# Shaping a minibinder against phosphopantetheine adenylyltransferase

Our target is an archaeal phosphopantetheine adenylyltransferase, an enzyme of coenzyme A biosynthesis. The site we are looking at brings together a helix, a neighbouring strand and the loop running out of that strand, offering both nonpolar surface and exposed backbone.

Here is the target: MRVCTGGTFDPLHDGHKVLIRKAFEVAGQNGRVTIGLTSDSFATSHHYYKLLSYGERKRNLLGFLSEEGCSSSRYEIVELNDPWGPSLTEDFDAIVVSPETFKSALILNKKRKEKGLKPIKVIGIPLINAEDGKPICSTRIYKKEIDKHGKVLPKKLN

And here is our starting minibinder: MSRLEKLKKMAKEEYEVFKEFAKEKGIEKEEAEKTLNYLEFFIHNLENKIQPKETAKFFKSVIREYLESYGDYGKLETLDKKLSEEIKKLQ

Backbone model:
């Protein structure tokens, strides 16, 4: 199977790792995963905090994939300047999304239908919760409420 | 009716009730759409049998905080309590 997923992955946290692992699981042993990684300009326009560069984010993503034992023949990383990338025109069997990217996948399939293309199966992966019962997300990590594993950090005093 | 089909039916009813609640209370369009998107995500995963237990845990954590922010004891709270009880039975 040919599967896609994507994001900014900064910081790369346990929720992102679950998402990527699911994409490889859905693709299966002989399948491929296309991982869309947002460009610096696209990512910056959608975040209020300073991000790592594309190169740094890609190195972190490659590091995780290496730790997972993923052969480089099983995936490709493509730069995204829009939410959909190659999924607008290429045939994928599935797209793996988080709750935050779910609506973009619905819009994707509407755009594909307008082009006479088959819809891509949408597989929603819920966010995992931090130890305080709230979802792990990049904003909370940058505010230092939690770490990238969802451990609650001590509150800072002024 | 299966447990998942019952949950799906209840989630669809909560979706419609929340739409009316948001209109009645004058909730900002963008904020209301965020909650509706989470409900759609929940319904989608139930329809496709995608990680129903994990999806239910996520949904319960999100909607609980939202309902606490608005403090409504009406129809929406009643439906959410019933939905929460059915979610517990997945455990």
């Amino acid at each position: 199977m040919r599967v896609c997923t994507g994001g900014t992955f900064d910081p790369l946290h346990d929720g992102h790792k679950v998402l990527i692992r699911k994409a490889f699981e859905v693709a299966g042993q002989n399948g491929r995963v296309t991982i869309g990684l947002t460009s610096d300009s696209f990512a910056t326009s959608h975040h209020y905090y300073k991000l790592l560069s594309y190169g740094e984010r890609k190195r972190n993503l490659l590091g995780f994939l290496s730790e997972e034992g993923c052969s480089s023949s099983r995936y490709e990383i493509v730069e995204l300047n829009d939410p959909w990338g190659p999924s607008l025109t290429e045939d994928f069997d599935a797209i793996v999304v988080s709750p935050e990217t779910f609506k973009s996948a619905l819009i994707l399939n509407k755009k594909r239908k307008e082009k006479g293309l088959k819809p891509i199966k949408v597989i929603g992966i819920p966010l995992i919760n931090a130890e305080d019962g709230k979802p792990i997300c990049s904003t909370r990590i940058y505010k230092k409420e939690i770490d990238k594993h969802g451990k609650v950090l001590p509150k800072k005093l002024n | 009716m299966s447990r998942l089909e019952k949950l799906k039916k209840m989630a669809k009813e909560e979706y419609e009730v929340f739409k009316e609640f948001a209109k009645e209370k004058g909730i900002e369009k963008e904020e209301a759409e965020k909650t509706l998107n989470y409900l759609e995500f929940f319904i989608h995963n139930l329809e496709n049998k995608i990680q129903p237990k994990e999806t239910a845990k996520f949904f319960k954590s999100v909607i609980r905080e939202y309902l606490e922010s608005y403090g409504d004891y009406g129809k929406l709270e009643t439906l959410d309590k019933k939905l929460s009880e059915e979610i517990k039975k997945l455990q």

Every structure and binding effect you will meet is a model's prediction, and none is an experimental finding.

The binder has 91 residues, so any higher number belongs to the target. At the outset, it makes contact through Y38, F41, H44 and N45 on helix 2, I50 in the following loop, and F58 and E65 on helix 3. Each candidate is made from the best design so far, which we call the working design, and compared with it. Only improvements are carried forward.

## Helix 2 and the target's strand

We begin with H44F, and the complex is likely looser than with the starting design. The binder's histidine rests against target F102 and V122 and hydrogen bonds to the V122 backbone. Phenylalanine keeps both neighbours and adds I123, but cannot make that bond. Its loss may outweigh gains elsewhere, including a salt bridge from binder E40 to target K103.

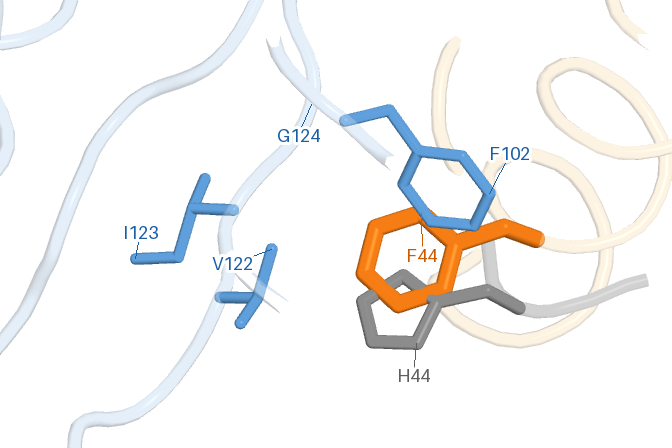
H44F beside target F102, V122, I123 and G124, with the old side chain gray, the new one orange and target residues blue. Here and below, any dashes link polar atoms that lie close in one sampled model; a bond that most other predictions lack is treated as absent in the text.

Next door, N45V is predicted to render the binder far less potent at binding the target. Asparagine lies against target G124 and hydrogen bonds to its backbone. With valine, the binder cannot be placed reliably, so we can only infer that the polar amide helps locate it on the strand.

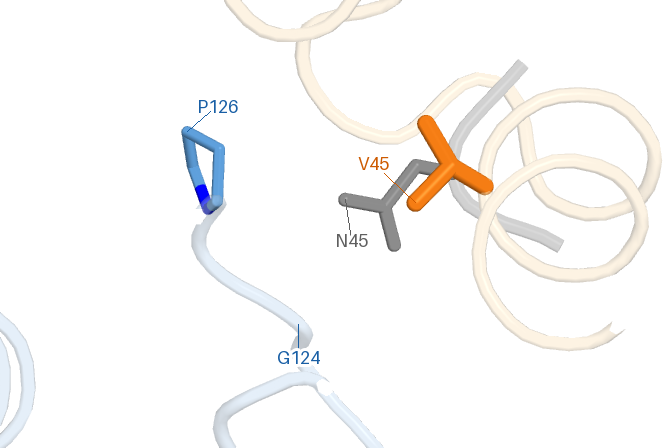
N45V with target G124 and P126.

Now the change is N45F, and the expected hold on the target is far looser. Again, no dependable binding arrangement emerges. A small and a large nonpolar side chain have both fared badly, which suggests that asparagine's hydrogen bonding is what they lack.

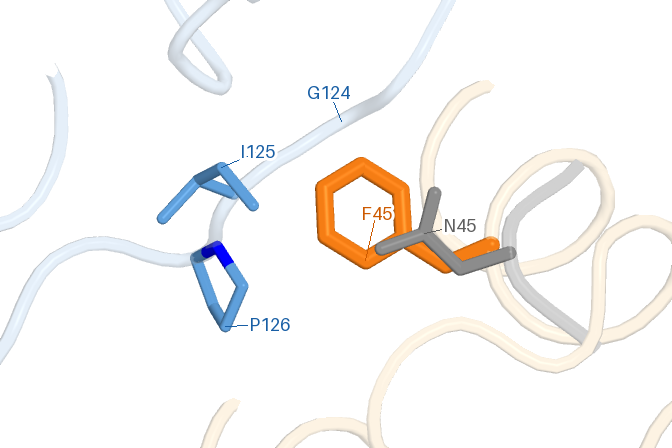
N45F laid onto the earlier design's pose, with target G124, I125 and P126.

If the binder takes on H44V, its engagement will likely be severely impaired. We have no trustworthy complex to inspect, but valine is probably too short to cover target F102 and V122 as a ring does, and its side chain offers no hydrogen bond.

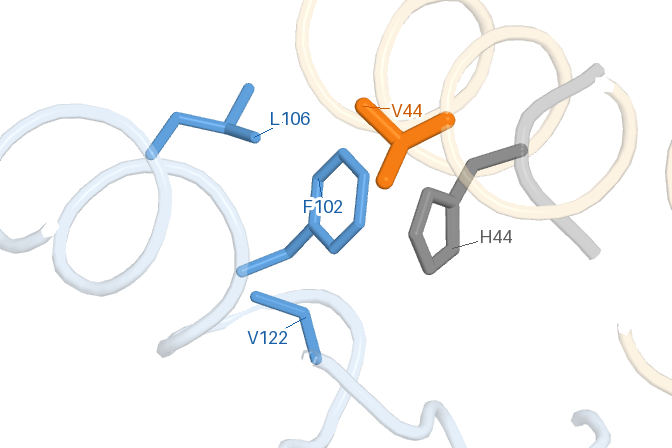
H44V with target F102, L106 and V122.

## Helix 3 and the loops

F58Q may render the binder more potent than the working design. Phenylalanine touches target P99, P126, L127 and P135; glutamine trades that packing for a hydrogen bond to the L127 backbone. Meanwhile, binder F41 and F42 reach L127, and N45 bonds to the I125 backbone, although I50 leaves I123. A slimmer, polar residue apparently lets the binder settle better against this loop. We carry F58Q forward.

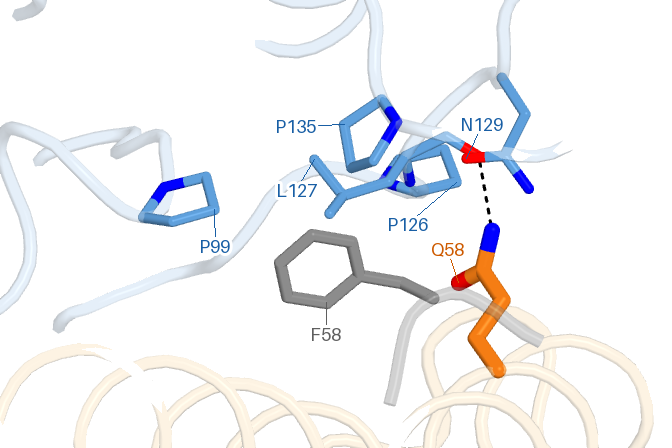
F58Q with target P99, P126, L127, N129 and P135.

What I50Y does to predicted binding is reduce it sharply. In the working design, this loop isoleucine now sits on target P126. Tyrosine contacts the target's K22 instead, while binder Y38 loses a hydrogen bond to E100 and F41 loses L127. The larger ring may disturb the fit more than a new E40 salt bridge to K103 can repay.

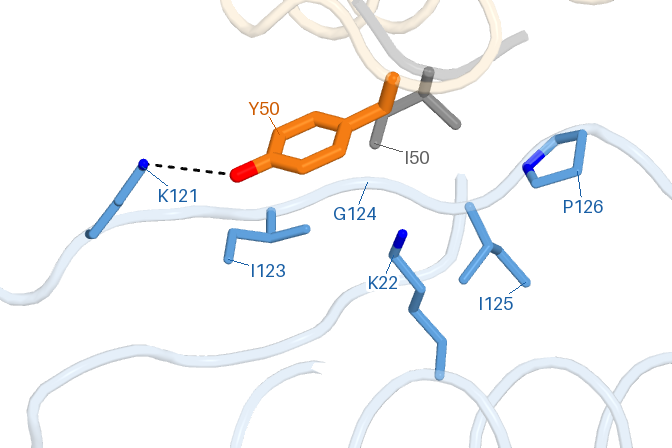
I50Y with target K22, K121, I123, G124, I125 and P126.

## Helix 2 and the target's helix

With N37D+F42I+Q51G+Y66F, the complex is likely much looser than with the working design. On helix 2, D37 gains a salt bridge to target K103 but gives up asparagine's hydrogen bond to the P99 backbone, while I42 still touches L127. Glycine removes the loop contact between Q51 and P126, and position 66 on helix 3 has no lasting contact either way. Binder Y38 also loses its bond to E100. We cannot single out one mutation as the cause.

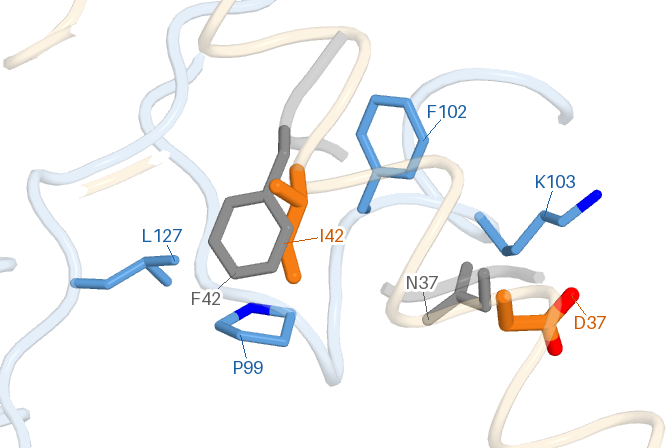
N37D and F42I with target P99, F102, K103 and L127.

Y38R renders the modelled binder less potent. Tyrosine lays its ring against target P99 and hydrogen bonds to E100. You might expect arginine to pair with that glutamate, but it lies against P135 instead, and binder N37 loses its bond to P99. A ring with a polar tip seems better suited here.

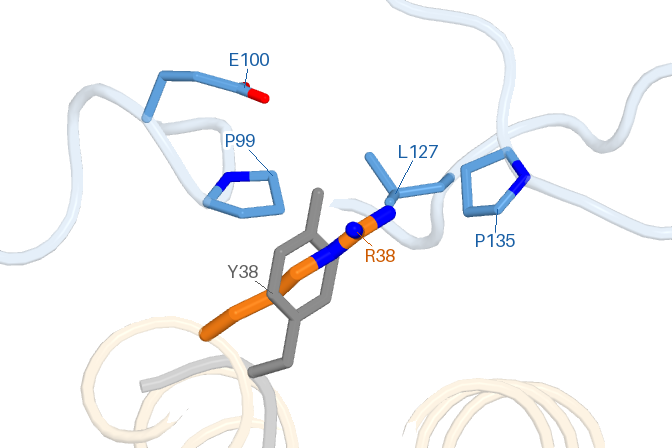
Y38R with target P99, E100, L127 and P135.

Take F41M: the predicted effect is a looser hold. This helix 2 phenylalanine sits at the heart of the interface, among target V97, S98, P99, F102, G124, I125 and L127. Methionine reaches all but L127, binder N45 switches its backbone bond from I125 to G124, and Y38 lets go of E100. A flexible chain probably fills this space less well than a broad, rigid ring.

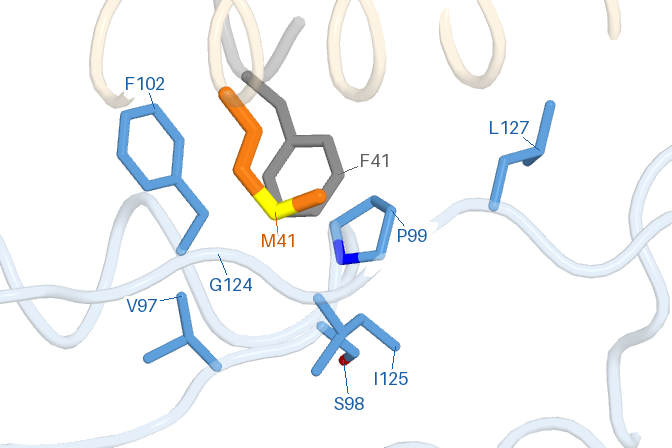
F41M with target V97, S98, P99, F102, G124, I125 and L127.

If the binder takes on E40L, its engagement will likely be enhanced. Both side chains touch target F102 from helix 2, so the contacts alone do not explain the gain. Plausibly, leucine makes a better neighbour for an aromatic ring than a carboxylate that prefers water. E40L joins F58Q in the working design.

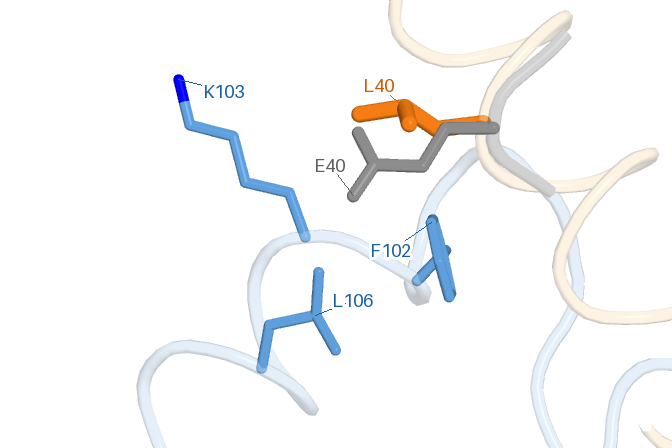
E40L with target F102, K103 and L106.

## Across both helices and their connecting loop

Y38K+L40E+H44Y+E54K may render the binder far less potent than the working design. K38 gives up tyrosine's contacts with target P99, E100 and L127, and E40 exchanges packing on F102 for a salt bridge to K103. Y44 preserves histidine's contacts, backbone bond included, while position 54 on helix 3 only grazes the target before and after. The lost packing at 38 and 40 is a reasonable suspect, though this candidate does not isolate it.

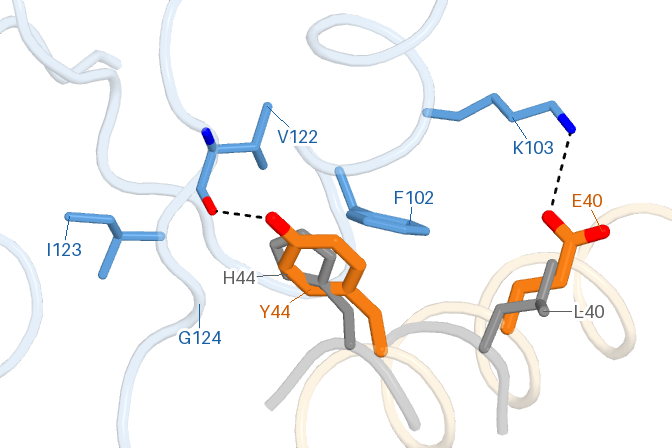
H44Y and L40E with target F102, K103, V122, I123 and G124.

What Y38F+H44F+I50T+Q58F does to computed binding is reduce it greatly. Three hydrogen bonds disappear: from position 38 to target E100, from 44 to the V122 backbone, and from 58 to the L127 backbone. T50 leaves P126 and merely brushes G124. F58 recovers its original packing, but the whole binder shifts, and N45 bonds to G124 in place of I125. Those polar links may together help keep the binder aligned.

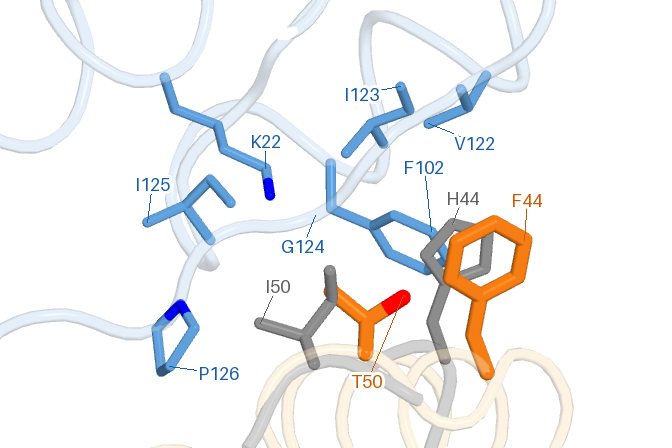
H44F and I50T with target K22, F102, V122, I123, G124, I125 and P126.

The complex with the binder bearing N37L+F42I+H44Q+Q51Y is likely looser than with the working design. L37 swaps the bond to the target's P99 backbone for packing against F102 and K103. Q44 keeps F102 but loses V122, while I42 and Y51 retain L127 and P126, respectively. Binder Y38 and Q58 also lose their hydrogen bonds, so the added nonpolar contact seems insufficient compensation.

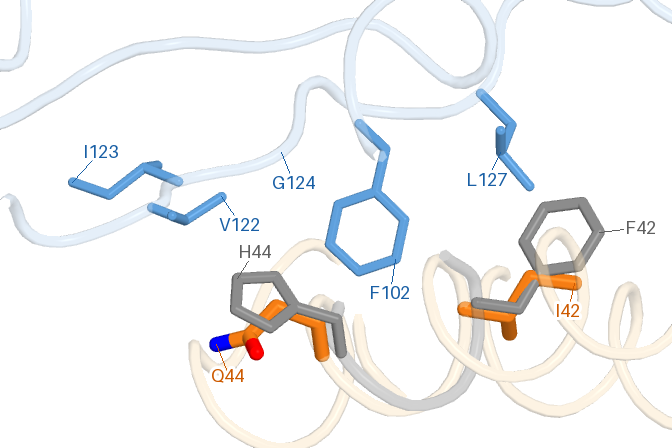
H44Q and F42I with target F102, V122, I123, G124 and L127.

H44F+I50V+E54Q+E65D is predicted to render the binder more potent. F44 stays against target F102 and V122 without the backbone bond, V50 keeps P126, and Q54 just skims L127. On helix 3, D65 forms a salt bridge to K134, which E65 no longer makes in the working design, and Q58 adds a hydrogen bond to N129.

Remember that H44F alone is unfavourable in the starting design. The new polar contacts may offset its cost, or earlier mutations may have changed that cost; we cannot apportion the credit. All four mutations go forward.

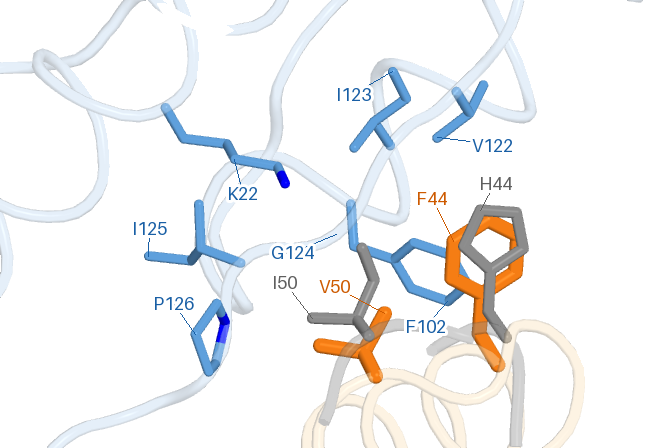
H44F and I50V with target K22, F102, V122, I123, G124, I125 and P126.

## Around the target's loop and F102

Our next change is Q58F, and the expected hold is much looser. Phenylalanine lies against target L127, N129 and P135, but sacrifices glutamine's hydrogen bonds to N129 and the L127 backbone. Binder Y38 also loses touch with L127, and N45 with G124. Having seen this swap alone in both directions, we can reasonably infer a preference for hydrogen bonding here.

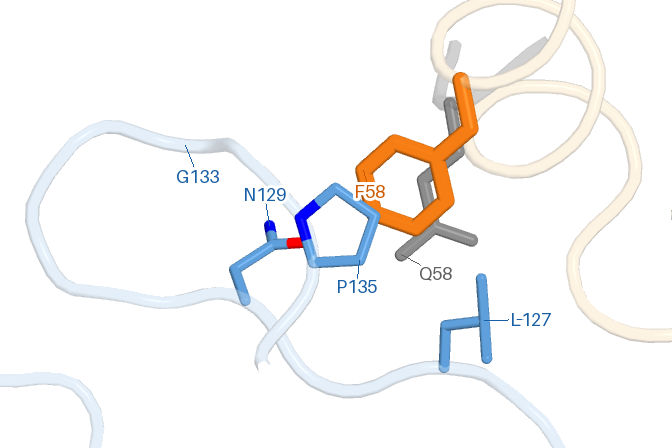
Q58F with target L127, N129, G133 and P135.

If the binder takes on F44W+V50T+Q51V+Q54I, its engagement will likely be badly impaired. Beforehand, F44 covers target F102 and V122, V50 and Q51 both meet P126, and Q54 hardly reaches L127. Afterwards, the binder's placement is too uncertain for contacts to explain the result. Crowding by tryptophan or an altered loop could each contribute.

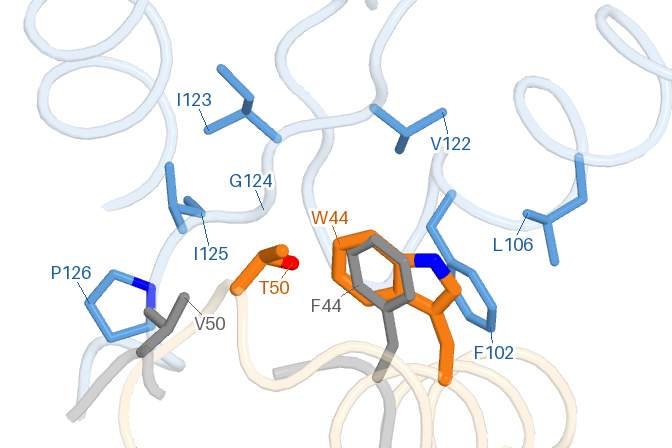
F44W and V50T with target F102, L106, V122, I123, G124, I125 and P126.

Q51W may render the binder far less potent than the working design. The loop glutamine rests on target P126, and with tryptophan no convincing bound arrangement appears. Aromatic rings often stack well on proline, but perhaps this loop cannot accommodate one so large.

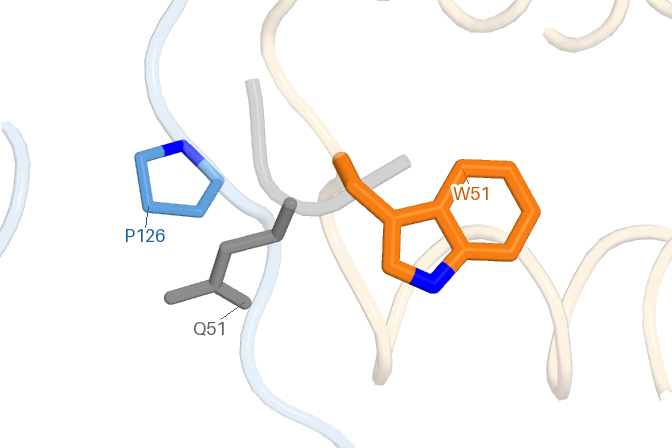
Q51W laid onto the earlier design's pose, with target P126.

What L40W does to predicted binding is essentially nothing. Tryptophan touches target F102 from helix 2, just as leucine does. There seems to be room for extra bulk without any reward for it, so the working design keeps leucine.

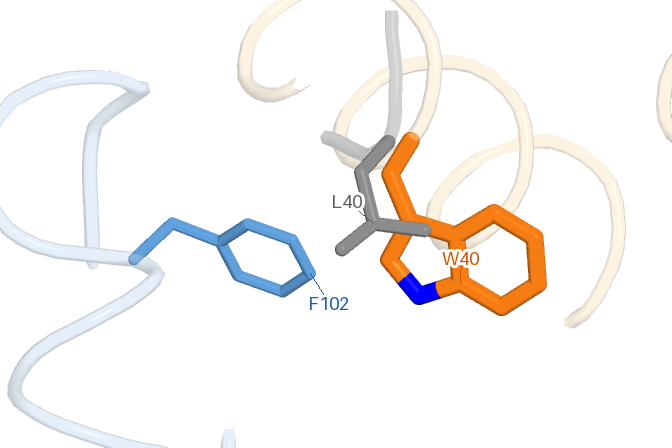
L40W with target F102.

## The whole interface

The best design overall carries E40L+H44F+I50V+E54Q+F58Q+E65D. It is predicted to bind far better than the starting design, and its interface is modelled with confidence.

Here is its sequence: MSRLEKLKKMAKEEYEVFKEFAKEKGIEKEEAEKTLNYLLFFIFNLENKVQPKQTAKQFKSVIRDYLESYGDYGKLETLDKKLSEEIKKLQ

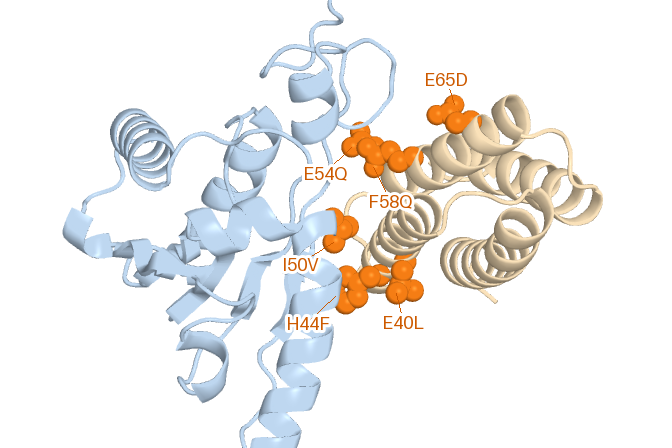
The final complex, with the target pale blue, the binder pale orange and side chains that differ from the start as orange spheres.

So what does this target want from a binder? The predictions favour a nonpolar core on helix 2. Phenylalanine at 41 spans the site better than methionine, and F42 adds contact with target L127. Target F102 is best served by a nonpolar residue at 40, where leucine is enough, and a ring at 44. Histidine and phenylalanine can each fill that role, depending on the surrounding sequence.

Around that core, they favour well-placed polar groups, especially amides facing the target's backbone. The clearest cases are binder N45 against the end of the strand and Q58 against L127 and N129. Tyrosine at 38 combines packing with a bond to target E100. The bond from N37 to the P99 backbone and the salt bridge from D65 to K134 also belong to the favoured design, though neither position is mutated alone. In the binder's loop, modest side chains, valine or isoleucine at 50 and glutamine at 51, suit target P126.

The predictions argue against nonpolar replacements at 45, phenylalanine at 58, valine at 44, arginine at 38, and bulky rings at 50 or 51. Above all, they favour packing that leaves the backbone hydrogen bonds from N45 and Q58 in place.